Interviewer: The starting design is a nanobody against a CMP/dCMP-type deaminase domain-containing protein. How does it sit?
Target: MNLTKKQIETLKKLMINSAKKGNLANSGMVIGGGRIIATSESLVVTNHNATDHSERMLVEKVCKKYQSHYTPDLTMVTVCQPCLMCLSACSQAGYNKIAYIIPAQKYVDKIPWMSDNTKINVGKTAKTMTDPIEFVQLPQYETEFSKVFEKVMIHHLTK
Starting nanobody: QVQLVESGGGLVQPGGSLRLSCAASGFDFSSYLLNWYRQVPGQGLEWVTSIFSEVAYFYADSVKGRFTVSRDNPKSTVSLQMNSLKPEDTGVYYCMAYNFFGGLVEHWGQGTQVTVSS

Predicted structure:
């Protein structure tokens, strides 16, 4: 799976905006039919809500957009590997694919909420769900996005 | 053309204070991540502090509670108030501005010397 230049720039802008607001530098988008359906950044700190991950809020946005609790055959694209909560949210809404750029393993034991994702094999869990979800990394974008992530998250990486 | 110029370095006794300033020109200051780094003799380049916004600013553990970073976007300056200075704070202090959209470019100043000695 390859992202368009606009999709790449949108994900970067949103992850930077998330960090500028004091959040984990994360963002996501929902793609349907090759088009961007919705975008979001992480707002956990901004909204004082532990569940305001990009992915969960995107599931909510898309359900509201289509006025439906079930929006099948969509792809979730995220900067950071989704956690178990966000995988489950995508499953409830009927998504068939999650693609992510930065694996949680890259920053294990440095960023607290990413470390929890590495103790639970989210990729294996995605395959065992009643409606299995394709859970894949986009390694061709990892270096560029990791450079951005590390600059805005330096306070976690140098402690 | 992006330029950063540090000032305010000098010689100070342990326990003293200095205020560093970094004047910027050639870019929209409000959109950049602003940083202070230091080159400590024998230790290489060390991150000191970053400021992105009023709510996104961070310090290295070694300077927390002693150093305060601030930015003045209308004046295009970033400042570092350094209190309770220790000999281990001795080094060349660099201002760095990071542009996330211009090819991930780091813009560095020339540095200002801080010496903490009895």
């Amino acid at each position: 799976m390859n992202l368009t230049k606009k999709q790449i720039e949108t994900l970067k802008k949103l992850m930077i905006n998330s960090a500028k607001k004091g959040n984990l530098a994360n963002s996501g988008m929902v793609i349907g039919g090759g088009r961007i359906i919705a975008t979001s950044e992480s707002l956990v700190v901004t909204n004082h809500n532990a569940t305001d991950h990009s992915e969960r809020m995107l599931v909510e946005k898309v359900c509201k957009k289509y006025q439906s609790h079930y929006t099948p055959d969509l792809t979730m694209v995220t900067v950071c590997q989704p956690c178990l909560m966000c995988l489950s949210a995508c499953s409830q809404a009927g998504y068939n694919k999650i693609a992510y750029i930065i694996p949680a393993q890259k920053y294990v034991d440095k960023i607290p909420w990413m470390s929890d994702n590495t103790k639970i094999n989210v990729g294996k869990t995605a395959k065992t769900m009643t409606d299995p979800i394709e859970f894949v990394q986009l390694p061709q974008y990892e270096t560029e996005f990791s450079k951005v992530f590390e600059k805005v998250m330096i306070h976690h990486l140098t402690k | 053309q992006v330029q950063l110029v540090e000032s305010g370095g000098g010689l100070v006794q342990p326990g003293g204070s200095l205020r560093l300033s970094c004047a910027a020109s050639g870019f929209d200051f409000s959109s950049y991540l602003l940083n202070w780094y230091r080159q400590v003799p024998g230790q290489g380049l060390e991150w000191v502090t970053s400021i992105f916004s009023e709510v996104a600013y961070f310090y290295a553990d070694s300077v927390k509670g002693r150093f305060t970073v601030s930015r003045d976007n209308p004046k295009s300056t970033v400042s570092l108030q350094m209190n309770s200075l220790k000999p281990e704070d001795t080094g060349v202090y660099y201002c760095m501005a990071y542009n996330f959209f211009g090819g991930l470019v780091e813009h560095w100043g020339q540095g200002t010397q801080v010496t903490v000695s009895s």

Designer: It lies across a largely helical, lysine-rich surface. Numbering sequentially along each chain, its CDR2 covers the target's Ile16 and Ala19 to Lys21 and reaches His155. CDR3 meets Lys13, Ile16, Lys147, Val148, Lys151 and Val152, with binder Glu106 forming a salt bridge to Lys151. Framework Trp47 rests against target Ile154, His155 and Thr158. All structures and binding changes here are computed, not measured.

Interviewer: Each mutant builds on the template, the best design so far. Is predicted binding gained or reduced with valine 55 to alanine?

Designer: Greatly reduced. Val55 in CDR2 leans on target Lys21, and the mutant has no reliable pose. Losing two methyl groups may remove needed contact.

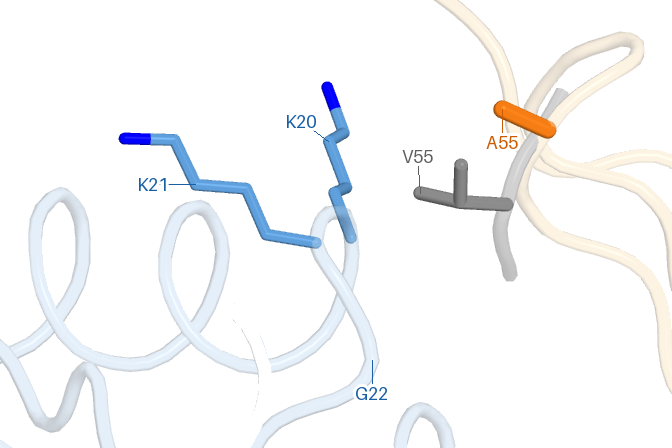
Valine 55 to alanine near target Lys20, Lys21 and Gly22, with the old side chain gray, the new one orange and target residues blue. Only one of the repeated predictions is pictured each time, with dashes for its possible hydrogen bonds; a bond that most other predictions lack is treated as absent in the text.

Interviewer: Weaker or stronger in the model: serine 30 to tyrosine?

Designer: Much weaker, with no dependable placement. Ser30 in CDR1 hydrogen-bonds to target Lys20 through its backbone. Tyrosine could do the same, so that contact doesn't explain the loss.

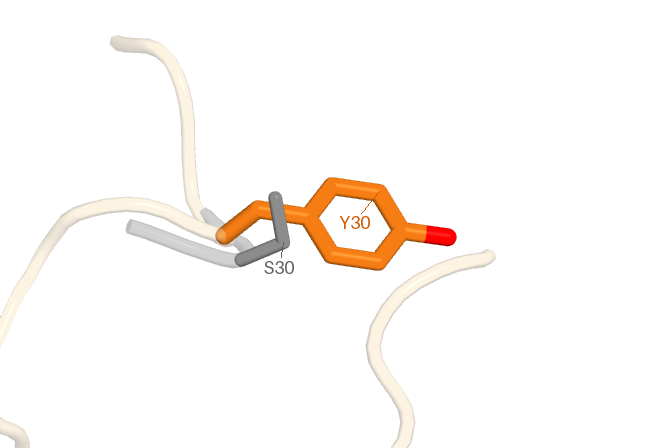
Serine 30 to tyrosine, with no target residue near enough to draw.

Interviewer: Is phenylalanine 52 to histidine, with phenylalanine 58 to tyrosine, likely to strengthen binding?

Designer: No, it probably weakens it greatly, and the pose becomes uncertain. In CDR2, Phe52 covers target Ile16, Ala19 and Lys20, while Phe58 meets His155. Polar histidine may suit that greasy patch poorly, but the mutations aren't separated.

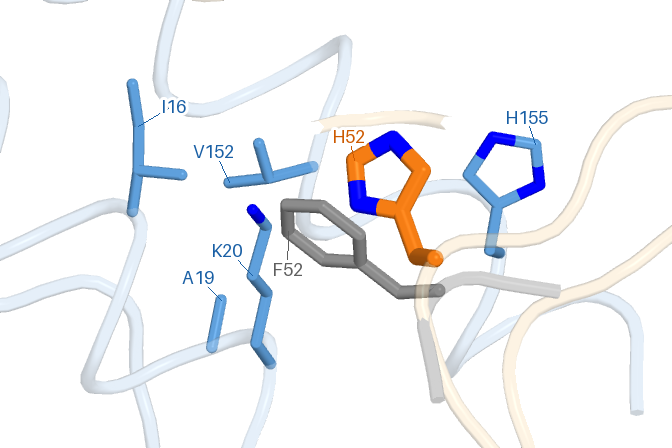
Phenylalanine 52 to histidine among target Ile16, Ala19, Lys20, Val152 and His155.

Interviewer: Up, down or flat: predicted binding after tyrosine 98 to arginine?

Designer: Far down, without a trustworthy pose. Tyr98 in CDR3 lies against target Lys151, so arginine plausibly brings like charges together.

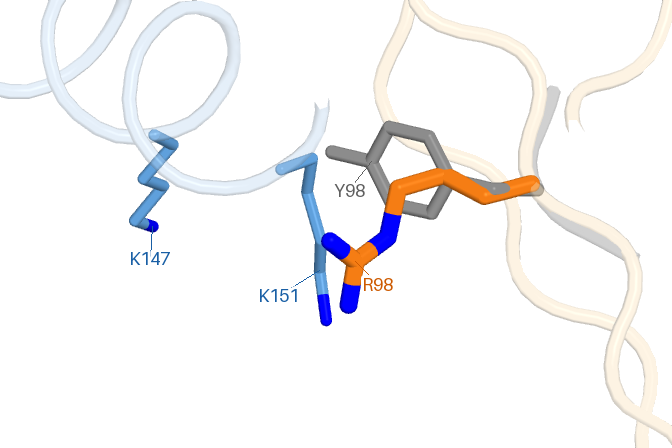
Tyrosine 98 to arginine, overlaid on the template's pose near target Lys147 and Lys151.

Interviewer: I only have budget for predicted improvements. Does phenylalanine 52 to tyrosine qualify?

Designer: It doesn't; predicted binding drops steeply and no pose is convincing. The added hydroxyl may lack room or a partner beside target Ile16 and Ala19.

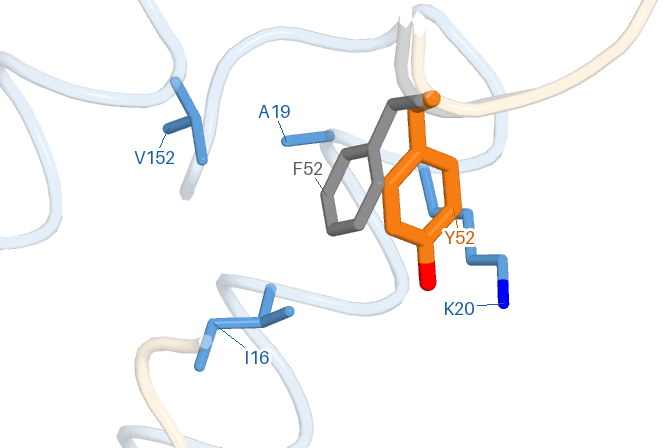
Phenylalanine 52 to tyrosine, overlaid on the template's pose near target Ile16, Ala19, Lys20 and Val152.

Interviewer: Is predicted binding gained or reduced with phenylalanine 58 to isoleucine plus phenylalanine 100 to tryptophan?

Designer: Sharply reduced, with placement unresolved. Phe100 in CDR3 nestles among target Ile16, Val148, Lys151 and Val152, where tryptophan might be too bulky. Removing the ring beside target His155 could equally be responsible.

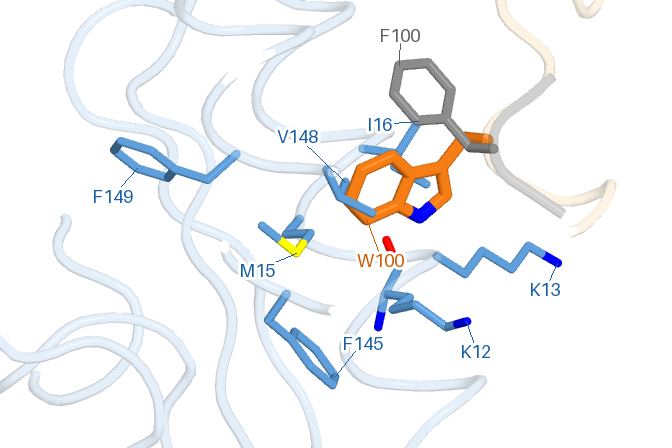
Phenylalanine 100 to tryptophan, overlaid on the template's pose near target Lys13, Ile16, Val148 and Phe149.

Interviewer: Weaker or stronger in the model: phenylalanine 52 to isoleucine?

Designer: Far weaker, again with no settled pose. Isoleucine is hydrophobic but branched, which suggests the patch at target Ile16 and Ala19 prefers a flat, nonpolar ring.

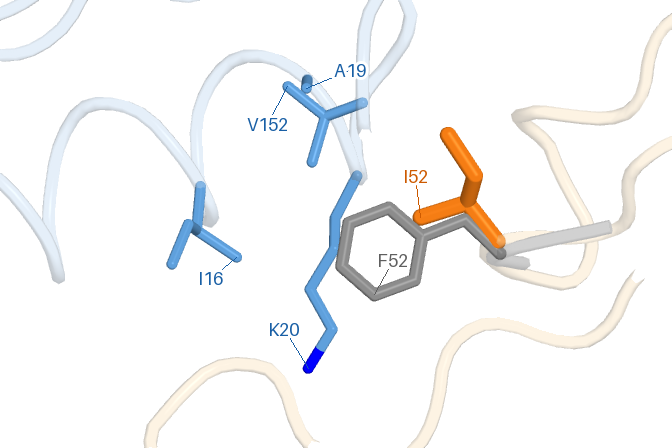
Phenylalanine 52 to isoleucine beside target Ile16, Ala19, Lys20 and Val152.

Interviewer: Is phenylalanine 101 to proline likely to strengthen binding?

Designer: No, a large loss is predicted, and the pose is unreliable. Proline removes the ring touching target Lys13 and Ile16, and may also distort CDR3.

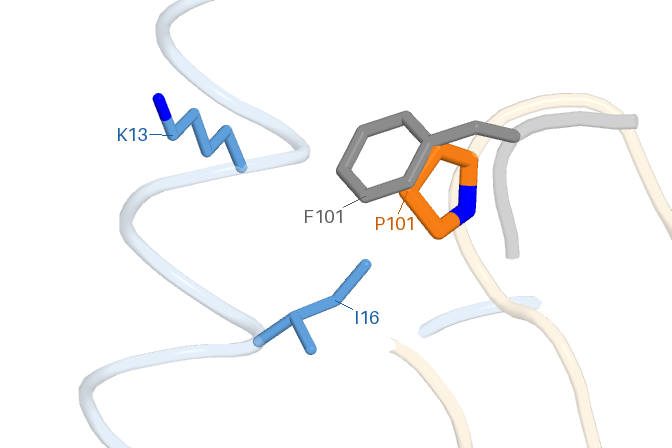
Phenylalanine 101 to proline beside target Lys13 and Ile16.

Interviewer: Up, down or flat: predicted binding after phenylalanine 101 to tyrosine?

Designer: Up, making this the template. Tyr101 only grazes target Lys13, so its own contacts don't explain the gain. The interface rearranges: binder Leu104 gains packing and a backbone hydrogen bond with target Lys151, and binder Leu33 moves from Lys151 to Lys20. Binder Phe52 leaves Ile16, and Trp47 leaves Thr158.

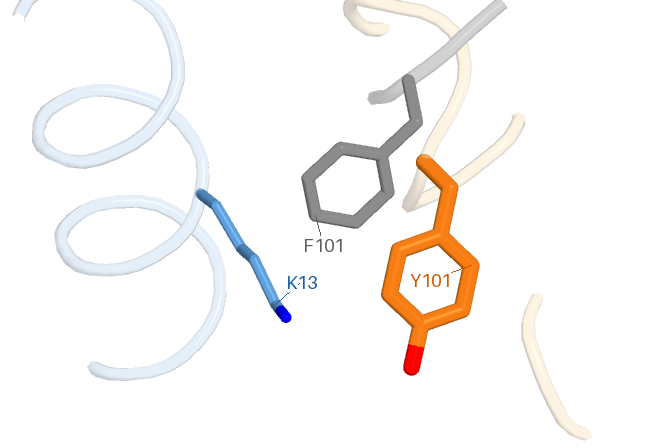
Phenylalanine 101 to tyrosine near target Lys13, with the previous binder overlaid on the new pose.

Interviewer: Does phenylalanine 58 to tyrosine, with phenylalanine 100 to alanine, earn a place in my budget?

Designer: It does; predicted binding rises, and both mutations enter the template. Tyr58 still meets target His155. Phe100 has been touching target Ile16 and Asn17, and alanine keeps only Ile16. Binder Phe52 regains Ile16 and Ala19, and Leu33 shifts to Val152, though Leu104 loses its hydrogen bond. A smaller residue may let the binder settle, but neither mutation can take sole credit.

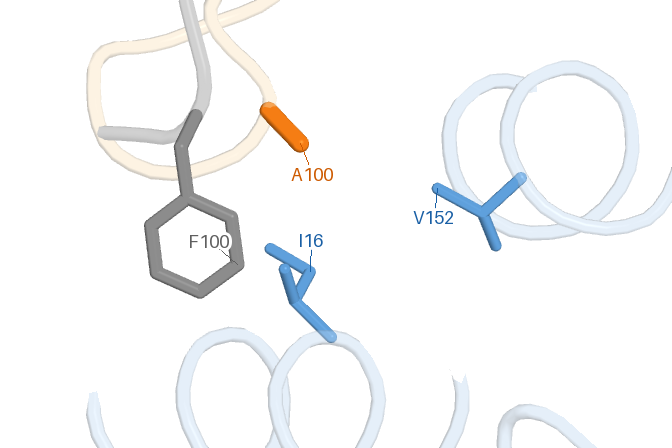
Phenylalanine 100 to alanine near target Ile16 and Val152, with the previous binder overlaid on the new pose.

Interviewer: Is predicted binding gained or reduced with tyrosine 58 back to phenylalanine plus leucine 104 to isoleucine?

Designer: Heavily reduced. Phe58 still touches target His155, while CDR3 position 104 trades Lys147 for Val148 and Lys151. Binder Ser53 stops packing against Lys20. These modest shifts don't explain so large a drop, or say which mutation causes it.

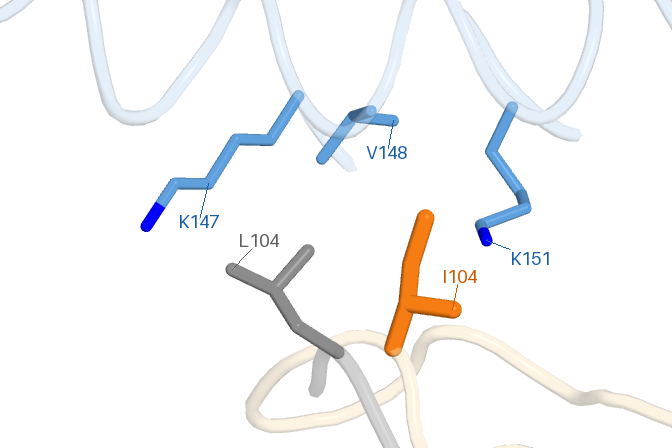
Leucine 104 to isoleucine beside target Lys147, Val148 and Lys151.

Interviewer: Weaker or stronger in the model: serine 31 to arginine with tyrosine 98 to phenylalanine?

Designer: Neither, so the template stands. Position 31 in CDR1 just brushes target Lys20 either way, and Phe98 keeps the contact with Lys151. The ring at 98 seems to matter more than its hydroxyl.

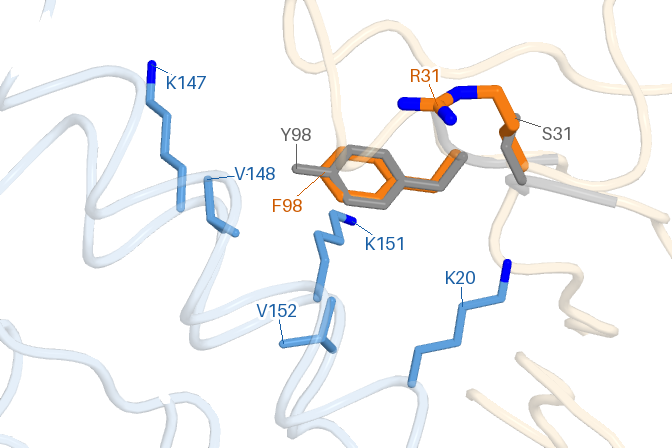
Serine 31 to arginine and tyrosine 98 to phenylalanine, with target Lys20, Lys147, Val148, Lys151 and Val152.

Interviewer: Is tyrosine 58 to serine, with tyrosine 101 to valine, likely to strengthen binding?

Designer: No, it probably weakens it severely, leaving no credible pose. In this template, Tyr101 rests on target Lys13 and Ile16 and hydrogen-bonds to Asn17, a bond valine's side chain cannot make. Serine also removes the ring against His155. Either loss could matter.

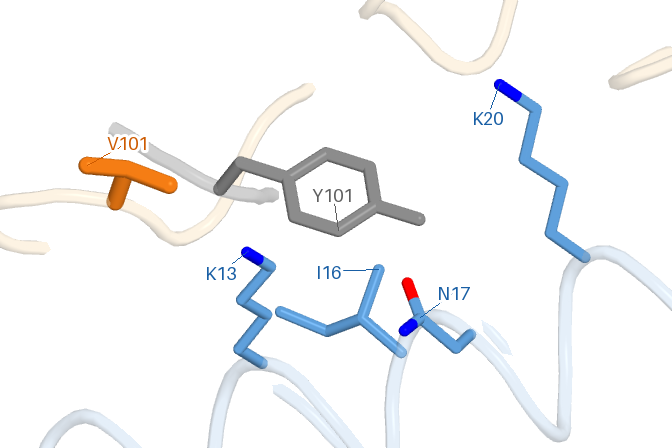
Tyrosine 101 to valine, overlaid on the template's pose near target Lys13, Ile16, Asn17 and Lys20.

Interviewer: Up, down or flat: predicted binding after valine 55 to alanine on this template?

Designer: About flat, so Val55 stays. Alanine still reaches target Lys21, although binder Ser53 loses its packing on Lys20. The same mutation is very costly in the starting design, so perhaps this interface is better supported elsewhere.

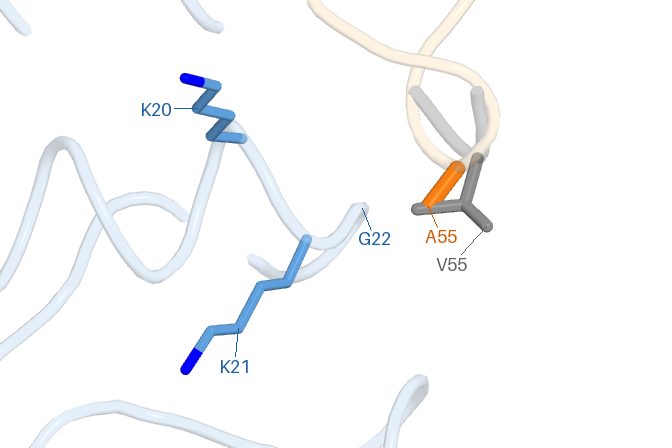
Valine 55 to alanine beside target Lys20, Lys21 and Gly22.

Interviewer: Does tyrosine 58 to glutamine, with leucine 104 to phenylalanine, qualify for my budget?

Designer: It doesn't; predicted binding falls a long way, with no clear placement. Glutamine gives up the ring on target His155, and phenylalanine adds bulk beside Lys147. Either might disturb the fit.

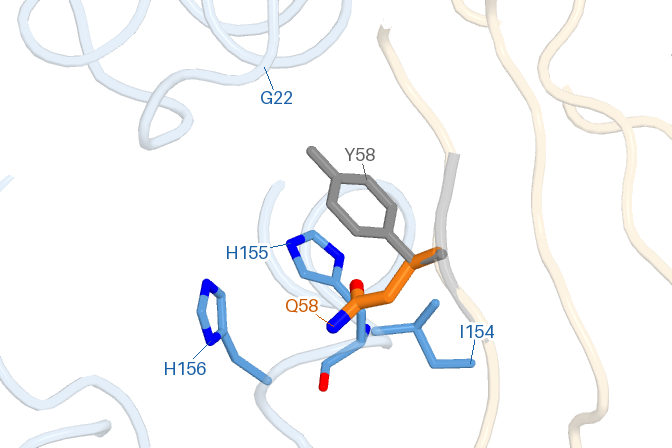
Tyrosine 58 to glutamine, overlaid on the template's pose near target Gly22, Ile154, His155 and His156.

Interviewer: Is predicted binding gained or reduced with leucine 104 to aspartate?

Designer: Gained, and it joins the template. Leucine packs against target Lys147, whereas aspartate only skims Lys147 and Lys151. It forms no salt bridge, so I infer a looser attraction between its negative charge and those lysines.

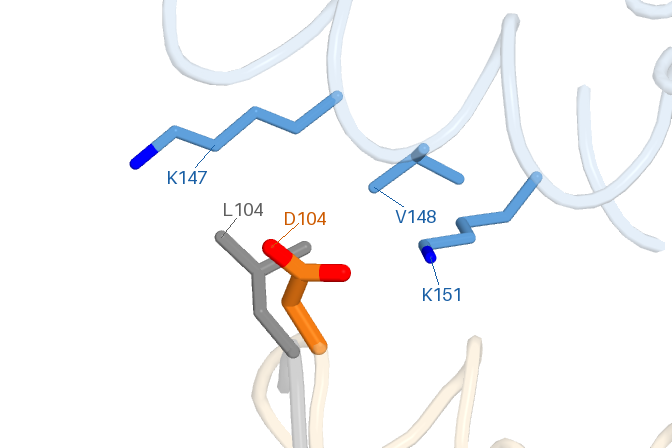
Leucine 104 to aspartate near target Lys147, Val148 and Lys151.

Interviewer: Which design comes out best?

Designer: That last mutant, carrying Tyr58, Ala100, Tyr101 and Asp104. It is predicted to bind far better than the start, with a confidently modelled interface.
Final nanobody: QVQLVESGGGLVQPGGSLRLSCAASGFDFSSYLLNWYRQVPGQGLEWVTSIFSEVAYYYADSVKGRFTVSRDNPKSTVSLQMNSLKPEDTGVYYCMAYNAYGGDVEHWGQGTQVTVSS

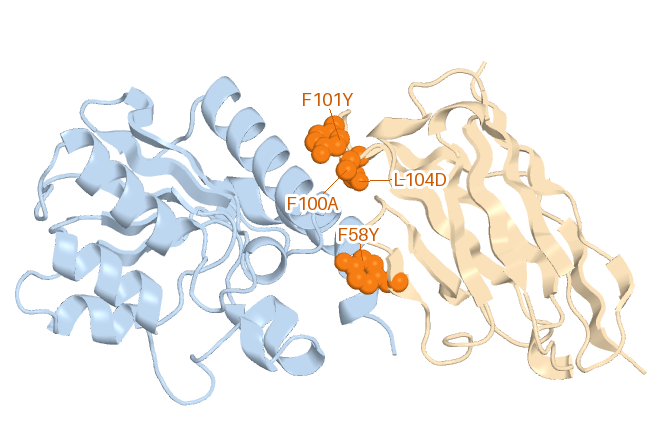
The whole final complex, with the target pale blue, the binder pale orange and side chains that differ from the start as orange spheres.

Interviewer: What does this target want from a binder?

Designer: The predictions favor phenylalanine at binder position 52 over target Ile16, Ala19 and Lys20, and tyrosine at 101 beside Lys13, Ile16 and Asn17. They favor tyrosine at 58 against His155 together with a small residue at 100, though those gains aren't separated. Around target Lys147 and Lys151, they favor a ring at 98 and negative charge, with Asp104 nearby and Glu106 keeping its salt bridge. Binder Trp47 on Ile154 and His155, Leu33 on Val152, and Ser53's hydrogen bond to the Lys20 backbone complete the core, though none is varied.

They argue against replacing Phe52, and against tyrosine at 30, arginine at 98 or proline at 101. Every mutant lacking a ring at 58 also fares badly, though always alongside another mutation. Whether position 55 can be trimmed depends on the rest of the design.